Changing a nanobody against a PemK/MazF family toxin

The target is a type II toxin-antitoxin system PemK/MazF family toxin from Bacillales.

Target sequence: MKPGEIYDLYFPFKTPIKPGQEMGKIRPALILAVSSSGTALALSLKITGTGPTSEYPYRIPIFFWRDANLDKPSYVELDTEMPIRIISRQYPRGELKPADFNNVLKEYRKYKLG

Starting nanobody, numbered sequentially along the chain: DVQLVESGGGLVQPGGSLRLSCAASGFTSDFHSLGWFRQAPGKEREFIGAIGWILGFIYYADSEQGRFTISRDNSKNTLYLQMNSLRPEDTAVYYCAKDSFLGRLKRDSSGYDYWGQGTLVTVSS

Co-folded model of the target and the binder:
């Protein structure tokens, strides 16, 4: 795993789970950063096909989504930080172009400041 | 065991400069924030600024006037506060504090869960 790569990761649902209901969903996720010390961890952000709304204001567009091997116009959700364990046999499904990754980093910094 | 040890405090004349250090140890990953706070006698702890460690995002309190600069040395896991043009109102105990990197960067003391012992800075003629 390296920053800018996209993996299919499991994200649990935010709402209460009822009997028989799925507990989460596999979604594409951007690797934002990788820890260089201690446990081998990466910080991920969820990718969605739905644009920003008043309820979900931190969705940032991926402009070169085809080049990133995404099937439709897609958005990085800045407020979906999830640490994940790095697995050596896992391969990325895609990678953001540098322009898109740099834009995500810029907007992520603004989000952290907010 | 997370440990934070501040150093570099002392007596300095108005207009002088001082560099504080915070030696940090016991972290399990780079997913953390380190910040500087100060507390003058009879006042609440005041946020100065912080750094999100993994990405190097440096943030300052909105009231910061450009006299203080935060920096770090990754190889020593050390946070610095360079203080210039010091004034008597800067007299305080200066604290280093740690929080997780996740979520919004915290700008008040209630969001930080590990604290150093503090280092006293006195600005006086």
């Amino acid at each position: 795993m390296k920053p800018g790569e996209i993996y299919d990761l499991y994200f649990p649902f935010k709402t209460p789970i009822k009997p028989g209901q799925e507990m989460g969903k596999i979604r594409p996720a951007l690797i934002l950063a990788v820890s260089s010390s201690g446990t081998a961890l990466a910080l991920s952000l969820k990718i969605t096909g739905t644009g920003p709304t008043s309820e979900y204001p931190y969705r940032i567009p991926i402009f070169f989504w085809r080049d990133a091997n995404l099937d439709k116009p897609s958005y990085v959700e800045l407020d979906t930080e999830m640490p994940i364990r790095i697995i050596s046999r896992q391969y990325p499904r895609g990678e953001l172009k540098p322009a898109d990754f740099n834009n995500v980093l810029k907007e992520y910094r603004k989000y952290k400041l907010g | 065991d997370v440990q934070l040890v501040e150093s570099g405090g002392g007596l300095v004349q108005p207009g002088g400069s001082l560099r504080l250090s915070c030696a940090a140890s016991g972290f399990t990953s780079d997913f953390h924030s380190l910040g500087w706070f100060r507390q003058a006698p009879g006042k609440e702890r005041e946020f100065i600024g912080a750094i999100g460690w993994i990405l190097g995002f440096i943030y300052y309190a909105d009231s910061e006037q450009g006299r203080f600069t935060i920096s770090r040395d990754n190889s020593k896991n050390t946070l610095y506060l360079q203080m210039n043009s010091l004034r008597p109102e800067d007299t305080a105990v200066y604290y280093c504090a740690k929080d997780s990197f996740l979520g919004r960067l915290k700008r008040d003391s209630s969001g930080y869960d590990y604290w150093g012992q503090g280092t006293l800075v006195t600005v006086s003629s």

All structures and binding effects here are computed predictions, not measurements.

1. Problem: Assess whether changing the binder's aspartate 30 to tyrosine and arginine 107 to methionine damages predicted binding. Solution: It does; binding suffers badly. In CDR1, Asp30 hydrogen-bonds with the target's Ser35, Ser36 and Ser37 loop, while Arg107 in CDR3 bonds to the backbone of target Leu113. The mutant cannot be placed reliably. Losing these polar contacts may explain the result, but neither change can be blamed alone.

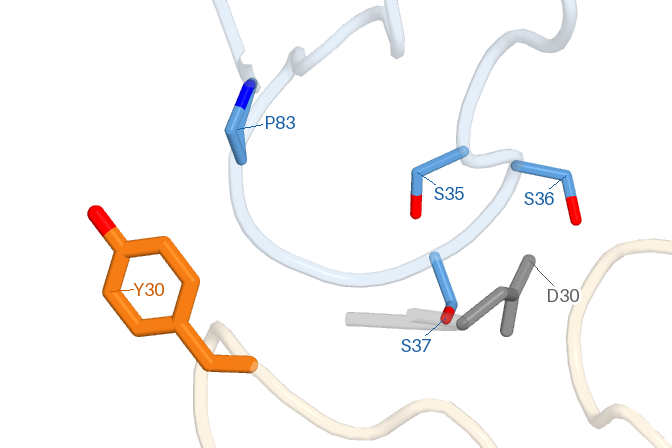
Aspartate 30 to tyrosine, overlaid on the earlier pose, with the old side chain gray, the new orange, and target Ser35, Ser36, Ser37 and Pro83 blue. These views use one predicted model apiece and draw its polar contacts as dashes; the text counts only contacts that most of the models share.

2. Problem: Rate binder phenylalanine 31 to leucine as positive, negative or null for predicted affinity. Solution: Strongly negative, most likely. Phe31 rests against target Ser35, Leu41, Ala42, Leu43 and Pro83, whereas leucine only grazes Leu41. This largely hydrophobic patch seems to need the ring's breadth.

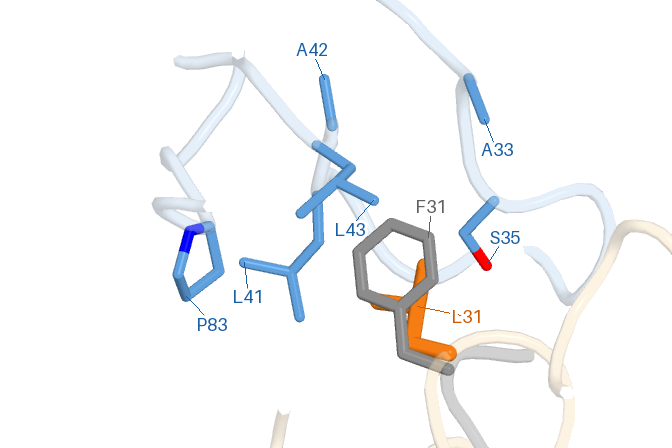
Phenylalanine 31 to leucine, near target Leu41, Ala42, Leu43 and Pro83.

3. Problem: What's the predicted binding outcome of changing binder leucine 55 to serine and tyrosine 59 to histidine? Solution: A large reduction. In CDR2, Leu55 lies against target Leu32, Ala33 and Tyr108, and Tyr59 against target Leu113. Smaller, more polar replacements probably cover these greasy surfaces poorly, though the mutant's placement is too uncertain to tell.

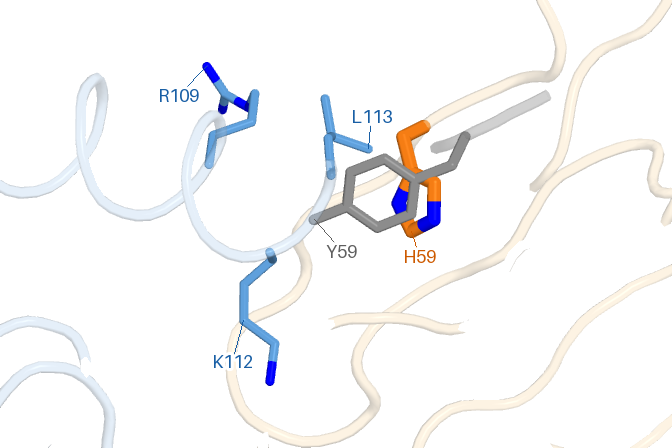
Tyrosine 59 to histidine, with target Arg109, Lys112 and Leu113.

4. Problem: True or false: relative to the starting binder, leucine 55 to phenylalanine with phenylalanine 57 to tryptophan would favor predicted binding. Solution: True, and both carry forward. Phe55 keeps leucine's partners and also reaches Leu105 on the target helix. Trp57 still meets target Tyr108, Arg109 and Lys112. Binder Phe31 gains target Ala33 and Val34, while binder Ile58 loses its backbone hydrogen bond to Arg109. Larger rings plausibly fill the space better, but the credit belongs to the pair.

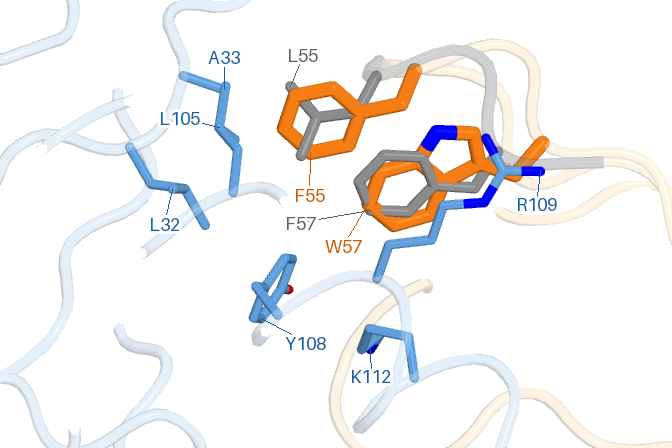
Leucine 55 to phenylalanine and phenylalanine 57 to tryptophan, with target Leu32, Leu105, Tyr108 and Arg109.

5. Problem: True or false: serine 29 to tyrosine with arginine 104 to leucine would boost the binder's predicted affinity. Solution: False; it goes down sharply. Ser29 only brushes the target, while Arg104 hydrogen-bonds to target Tyr58 and the backbone of Tyr111, and also leans on Tyr111. No dependable arrangement emerges for the mutant, so the cause stays open.

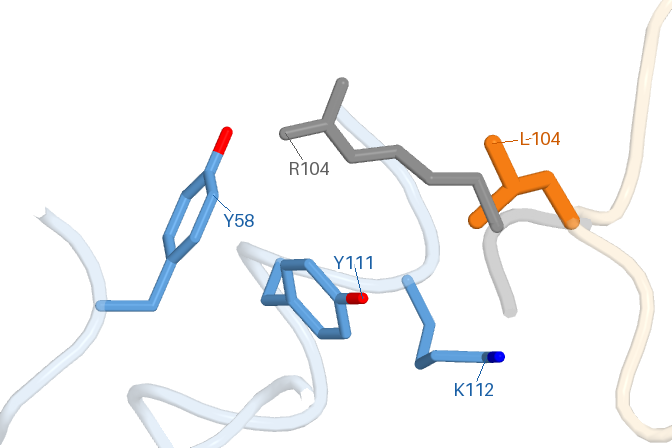
Arginine 104 to leucine, with target Tyr58, Tyr111 and Lys112.

6. Problem: If we change binder threonine 28 to proline, do we lose predicted affinity? Solution: No, it is about the same. The backbone-to-backbone hydrogen bond with target Thr39 survives, although another bond to that residue disappears. The best design so far keeps threonine.

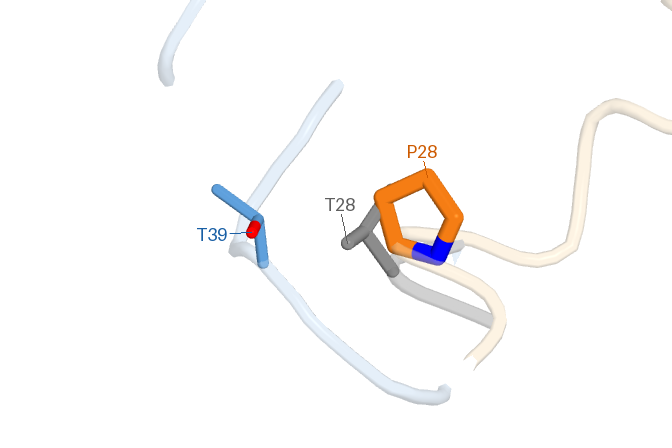
Threonine 28 to proline, beside target Thr39.

7. Problem: Assess whether binder arginine 107 to lysine damages modelled binding. Solution: It doesn't; binding is stable. Arginine's hydrogen bond to the backbone of target Leu113 goes, and lysine finds no lasting partner, suggesting that this bond is dispensable. The change is not kept.

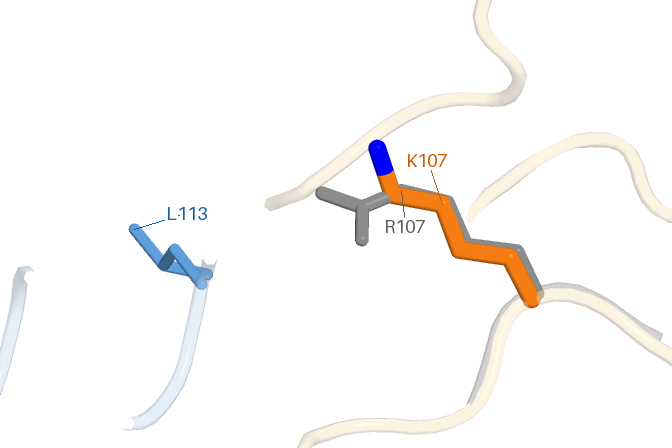
Arginine 107 to lysine, beside target Leu113.

8. Problem: Rate binder arginine 104 to histidine as positive, negative or null for computed affinity. Solution: Very negative, most likely. Arginine engages target Tyr58 and Tyr111, whereas the histidine mutant has no trustworthy bound position. Its ring may fit poorly here, but the contacts do not establish why.

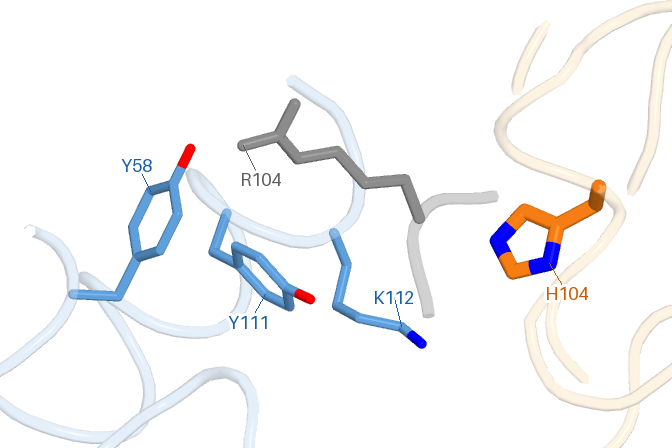
Arginine 104 to histidine, overlaid on the earlier pose, with target Tyr58, Tyr111 and Lys112.

9. Problem: What's the expected binding outcome of binder isoleucine 54 to tyrosine? Solution: An improvement, which carries forward. Isoleucine merely skims target Ala33, Val34 and Ser35. Tyrosine settles against Ala33 and Val34 and hydrogen-bonds to the Val34 backbone. A ring tipped with a hydroxyl appears to suit this strand, offering both a packing surface and a polar partner. The gain comes despite binder Asp30 losing its packing against Ser35, and binder Arg104 its bond to target Tyr111.

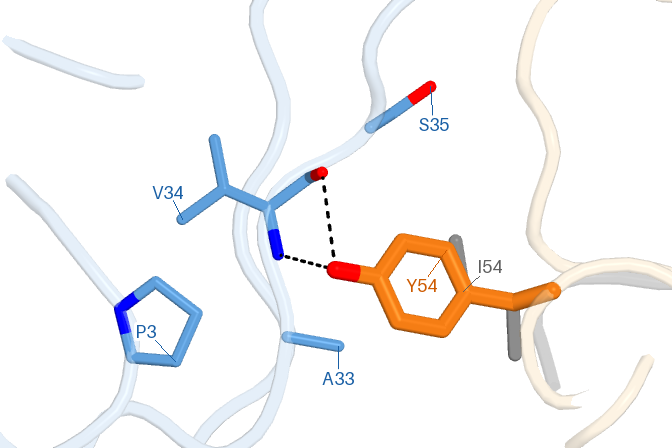
Isoleucine 54 to tyrosine, with target Pro3, Ala33, Val34 and Ser35.

10. Problem: True or false: relative to the best design so far, now carrying Tyr54, threonine 28 to proline would favor predicted binding. Solution: False; binding would be essentially unaffected. The main-chain bond with target Thr39 persists, and a new contact between binder Trp57 and target Leu105 brings no clear benefit. Threonine stays.

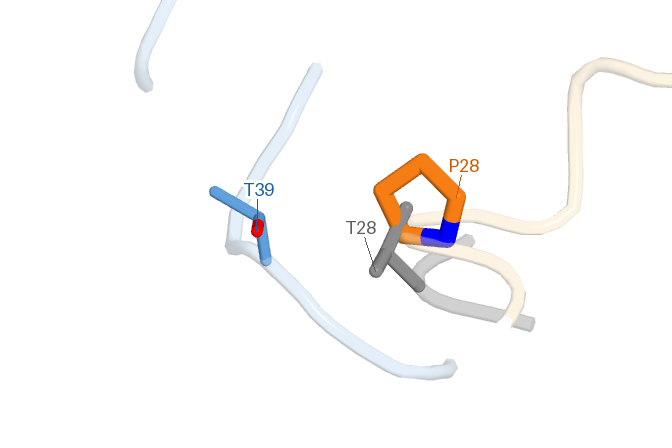
Threonine 28 to proline, next to target Thr39.

11. Problem: True or false: tyrosine 54 to threonine with leucine 105 to valine would boost the binder's modelled affinity. Solution: False; affinity goes down. Thr54 hardly reaches target Ala33 and gives up the packing and hydrogen bond at Val34. Binder Val105 retains its contacts with target Lys112 and adds Leu113, while binder Trp57 loses Lys112. Removing tyrosine is the likelier cause, although this mutant does not isolate it.

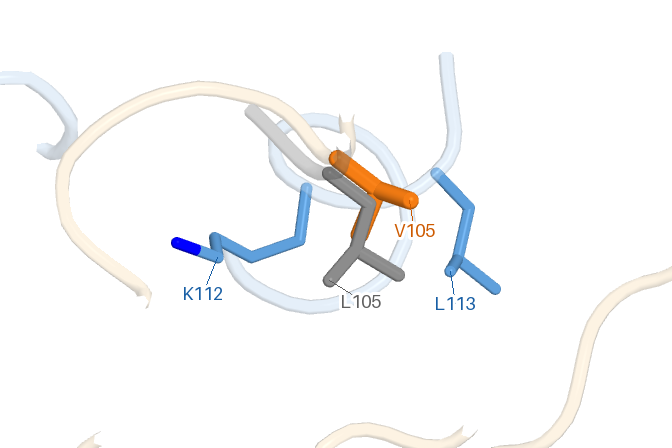
Binder leucine 105 to valine, with target Lys112 and Leu113.

12. Problem: If we change binder tryptophan 57 to serine, do we lose predicted affinity? Solution: Yes, it falls steeply. Tryptophan spans target Tyr108, Arg109 and Lys112, but serine meets only Leu113. A broad ring can cover both a tyrosine and the hydrocarbon stems of charged residues, a job for which serine is presumably too small.

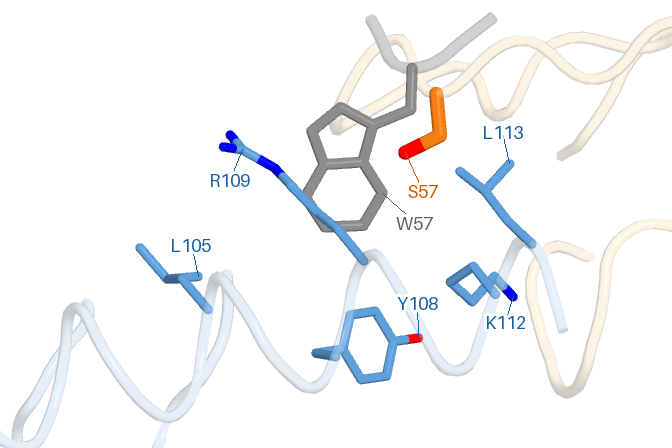
Tryptophan 57 to serine, with target Tyr108, Arg109, Lys112 and Leu113.

13. Problem: Assess whether changing binder phenylalanine 101 to lysine and arginine 104 to proline damages predicted binding. Solution: It doesn't; binding holds about level. Phe101 contacts target Leu43, Tyr108 and Lys112, while lysine makes no persistent contact. Pro104 stays against target Tyr111 without bonding to Tyr58. Elsewhere, binder Asp30 gains a hydrogen bond to target Ser35, and binder Trp57 takes over from Tyr59 against target Leu113. The contacts do not readily explain this tolerance, but the Tyr58 bond appears not always necessary. Neither change is kept.

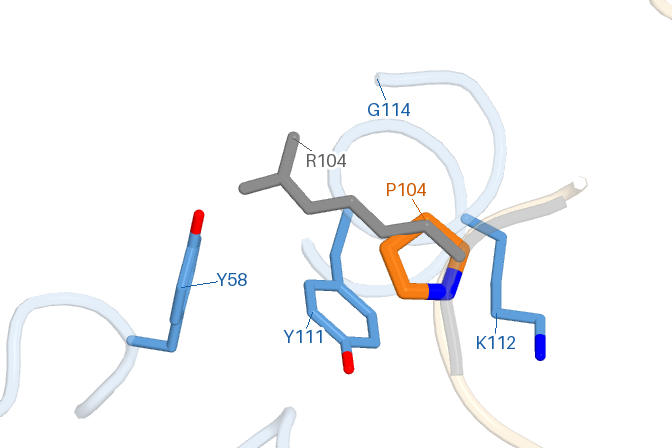
Arginine 104 to proline, with target Tyr58, Tyr111, Lys112 and Gly114.

14. Problem: Rate binder glycine 52 to valine as positive, negative or null for predicted affinity. Solution: Positive, most likely, and it carries forward. Glycine has no side chain and no stable target contact. Valine presses against target Lys112, plausibly filling a gap beside the helix. Binder Trp57 also gains target Leu113, while binder Leu102 leaves target Pro83.

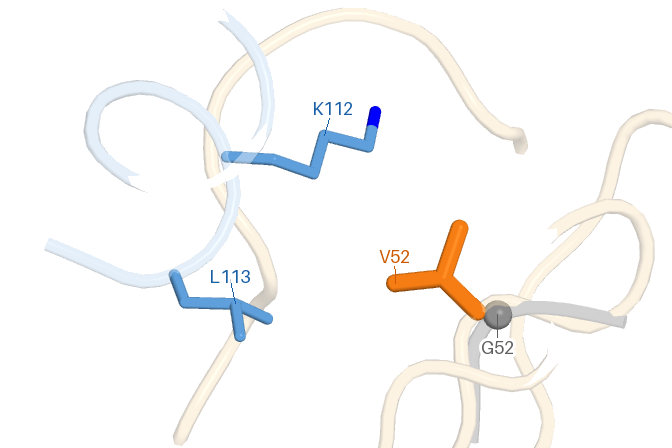
Glycine 52 to valine, with target Lys112 and Leu113.

15. Problem: What's the computed binding outcome of binder phenylalanine 31 to valine? Solution: A reduction. The ring covers target Ala33 through Ser35 and Leu41 through Leu43, whereas valine only brushes Ser35 and Leu43. Binder Asp30 loses bonds to target Ser36 and Ser37, and binder Thr28 trades target Thr39 for Ser37. Like leucine, valine seems to underfill the patch, and it may unsettle the neighboring residues too.

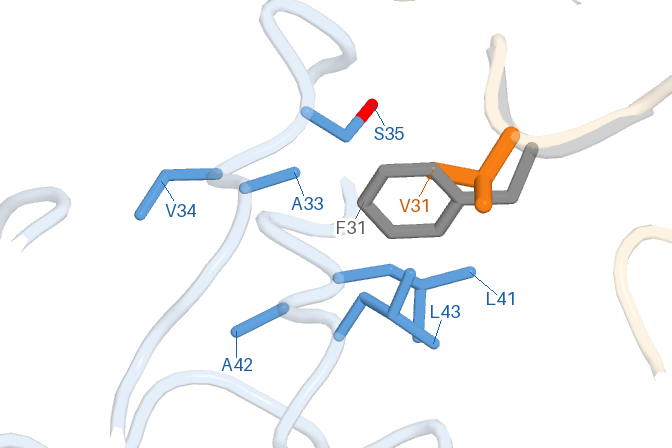
Phenylalanine 31 to valine, with target Ala33 through Ser35 and Leu41 through Leu43.

16. Problem: True or false: relative to the best design so far, now carrying Val52, threonine 28 to proline would favor modelled binding. Solution: False; there is no meaningful shift. Either residue bonds to target Thr39 through the backbone, which probably explains the indifference. Threonine remains.

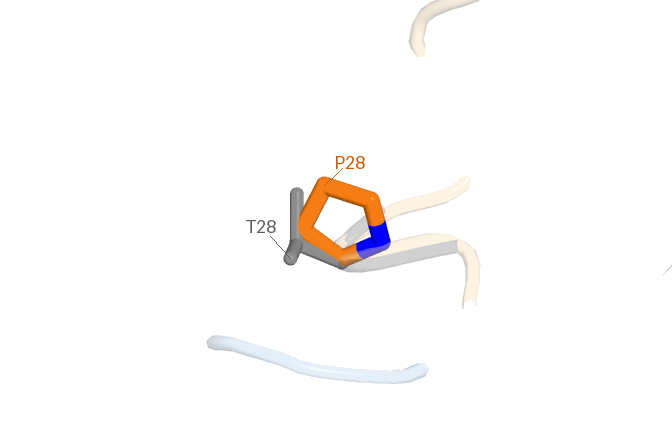
Threonine 28 to proline in close-up.

The best design overall is mutant 14, predicted to bind far better than the start. It combines glycine 52 to valine, isoleucine 54 to tyrosine, leucine 55 to phenylalanine and phenylalanine 57 to tryptophan, all in CDR2.

Final sequence: DVQLVESGGGLVQPGGSLRLSCAASGFTSDFHSLGWFRQAPGKEREFIGAIVWYFGWIYYADSEQGRFTISRDNSKNTLYLQMNSLRPEDTAVYYCAKDSFLGRLKRDSSGYDYWGQGTLVTVSS

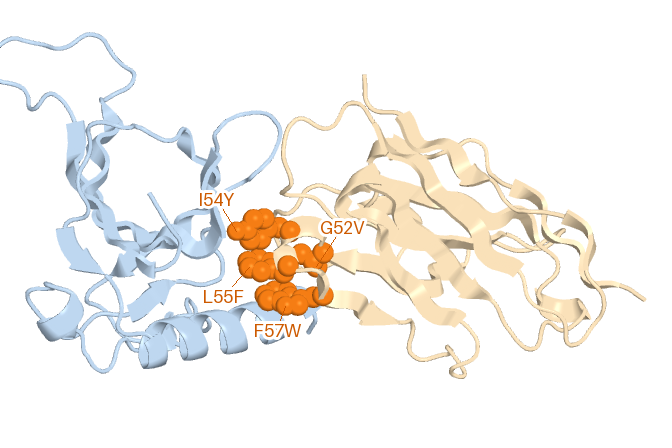
The whole final complex, with the target pale blue, the binder pale orange and the changed side chains as orange spheres.

Against this target, the predictions favor broad aromatic coverage of its Leu32–Val34 and Leu41–Leu43 strands and its Leu105–Leu113 helix. On the binder, that means Phe31 over the strands, Tyr54 reaching the target's Val34 backbone, Phe55 and Trp57 together against the helix, and a compact hydrophobic Val52 beside target Lys112. Around this core, binder Asp30 bonds to the target's serine loop, and the backbones of binder residues 101, 103 and 105 bond to Lys112.

The predictions disfavor shrinking binder positions 31 or 57 and placing histidine at 104. Tyr30, Thr54, Ser55 and Leu104 also merit caution, though each appears only alongside another change. Pro28, Lys107 and the Lys101–Pro104 pair are tolerated, but offer no predicted gain.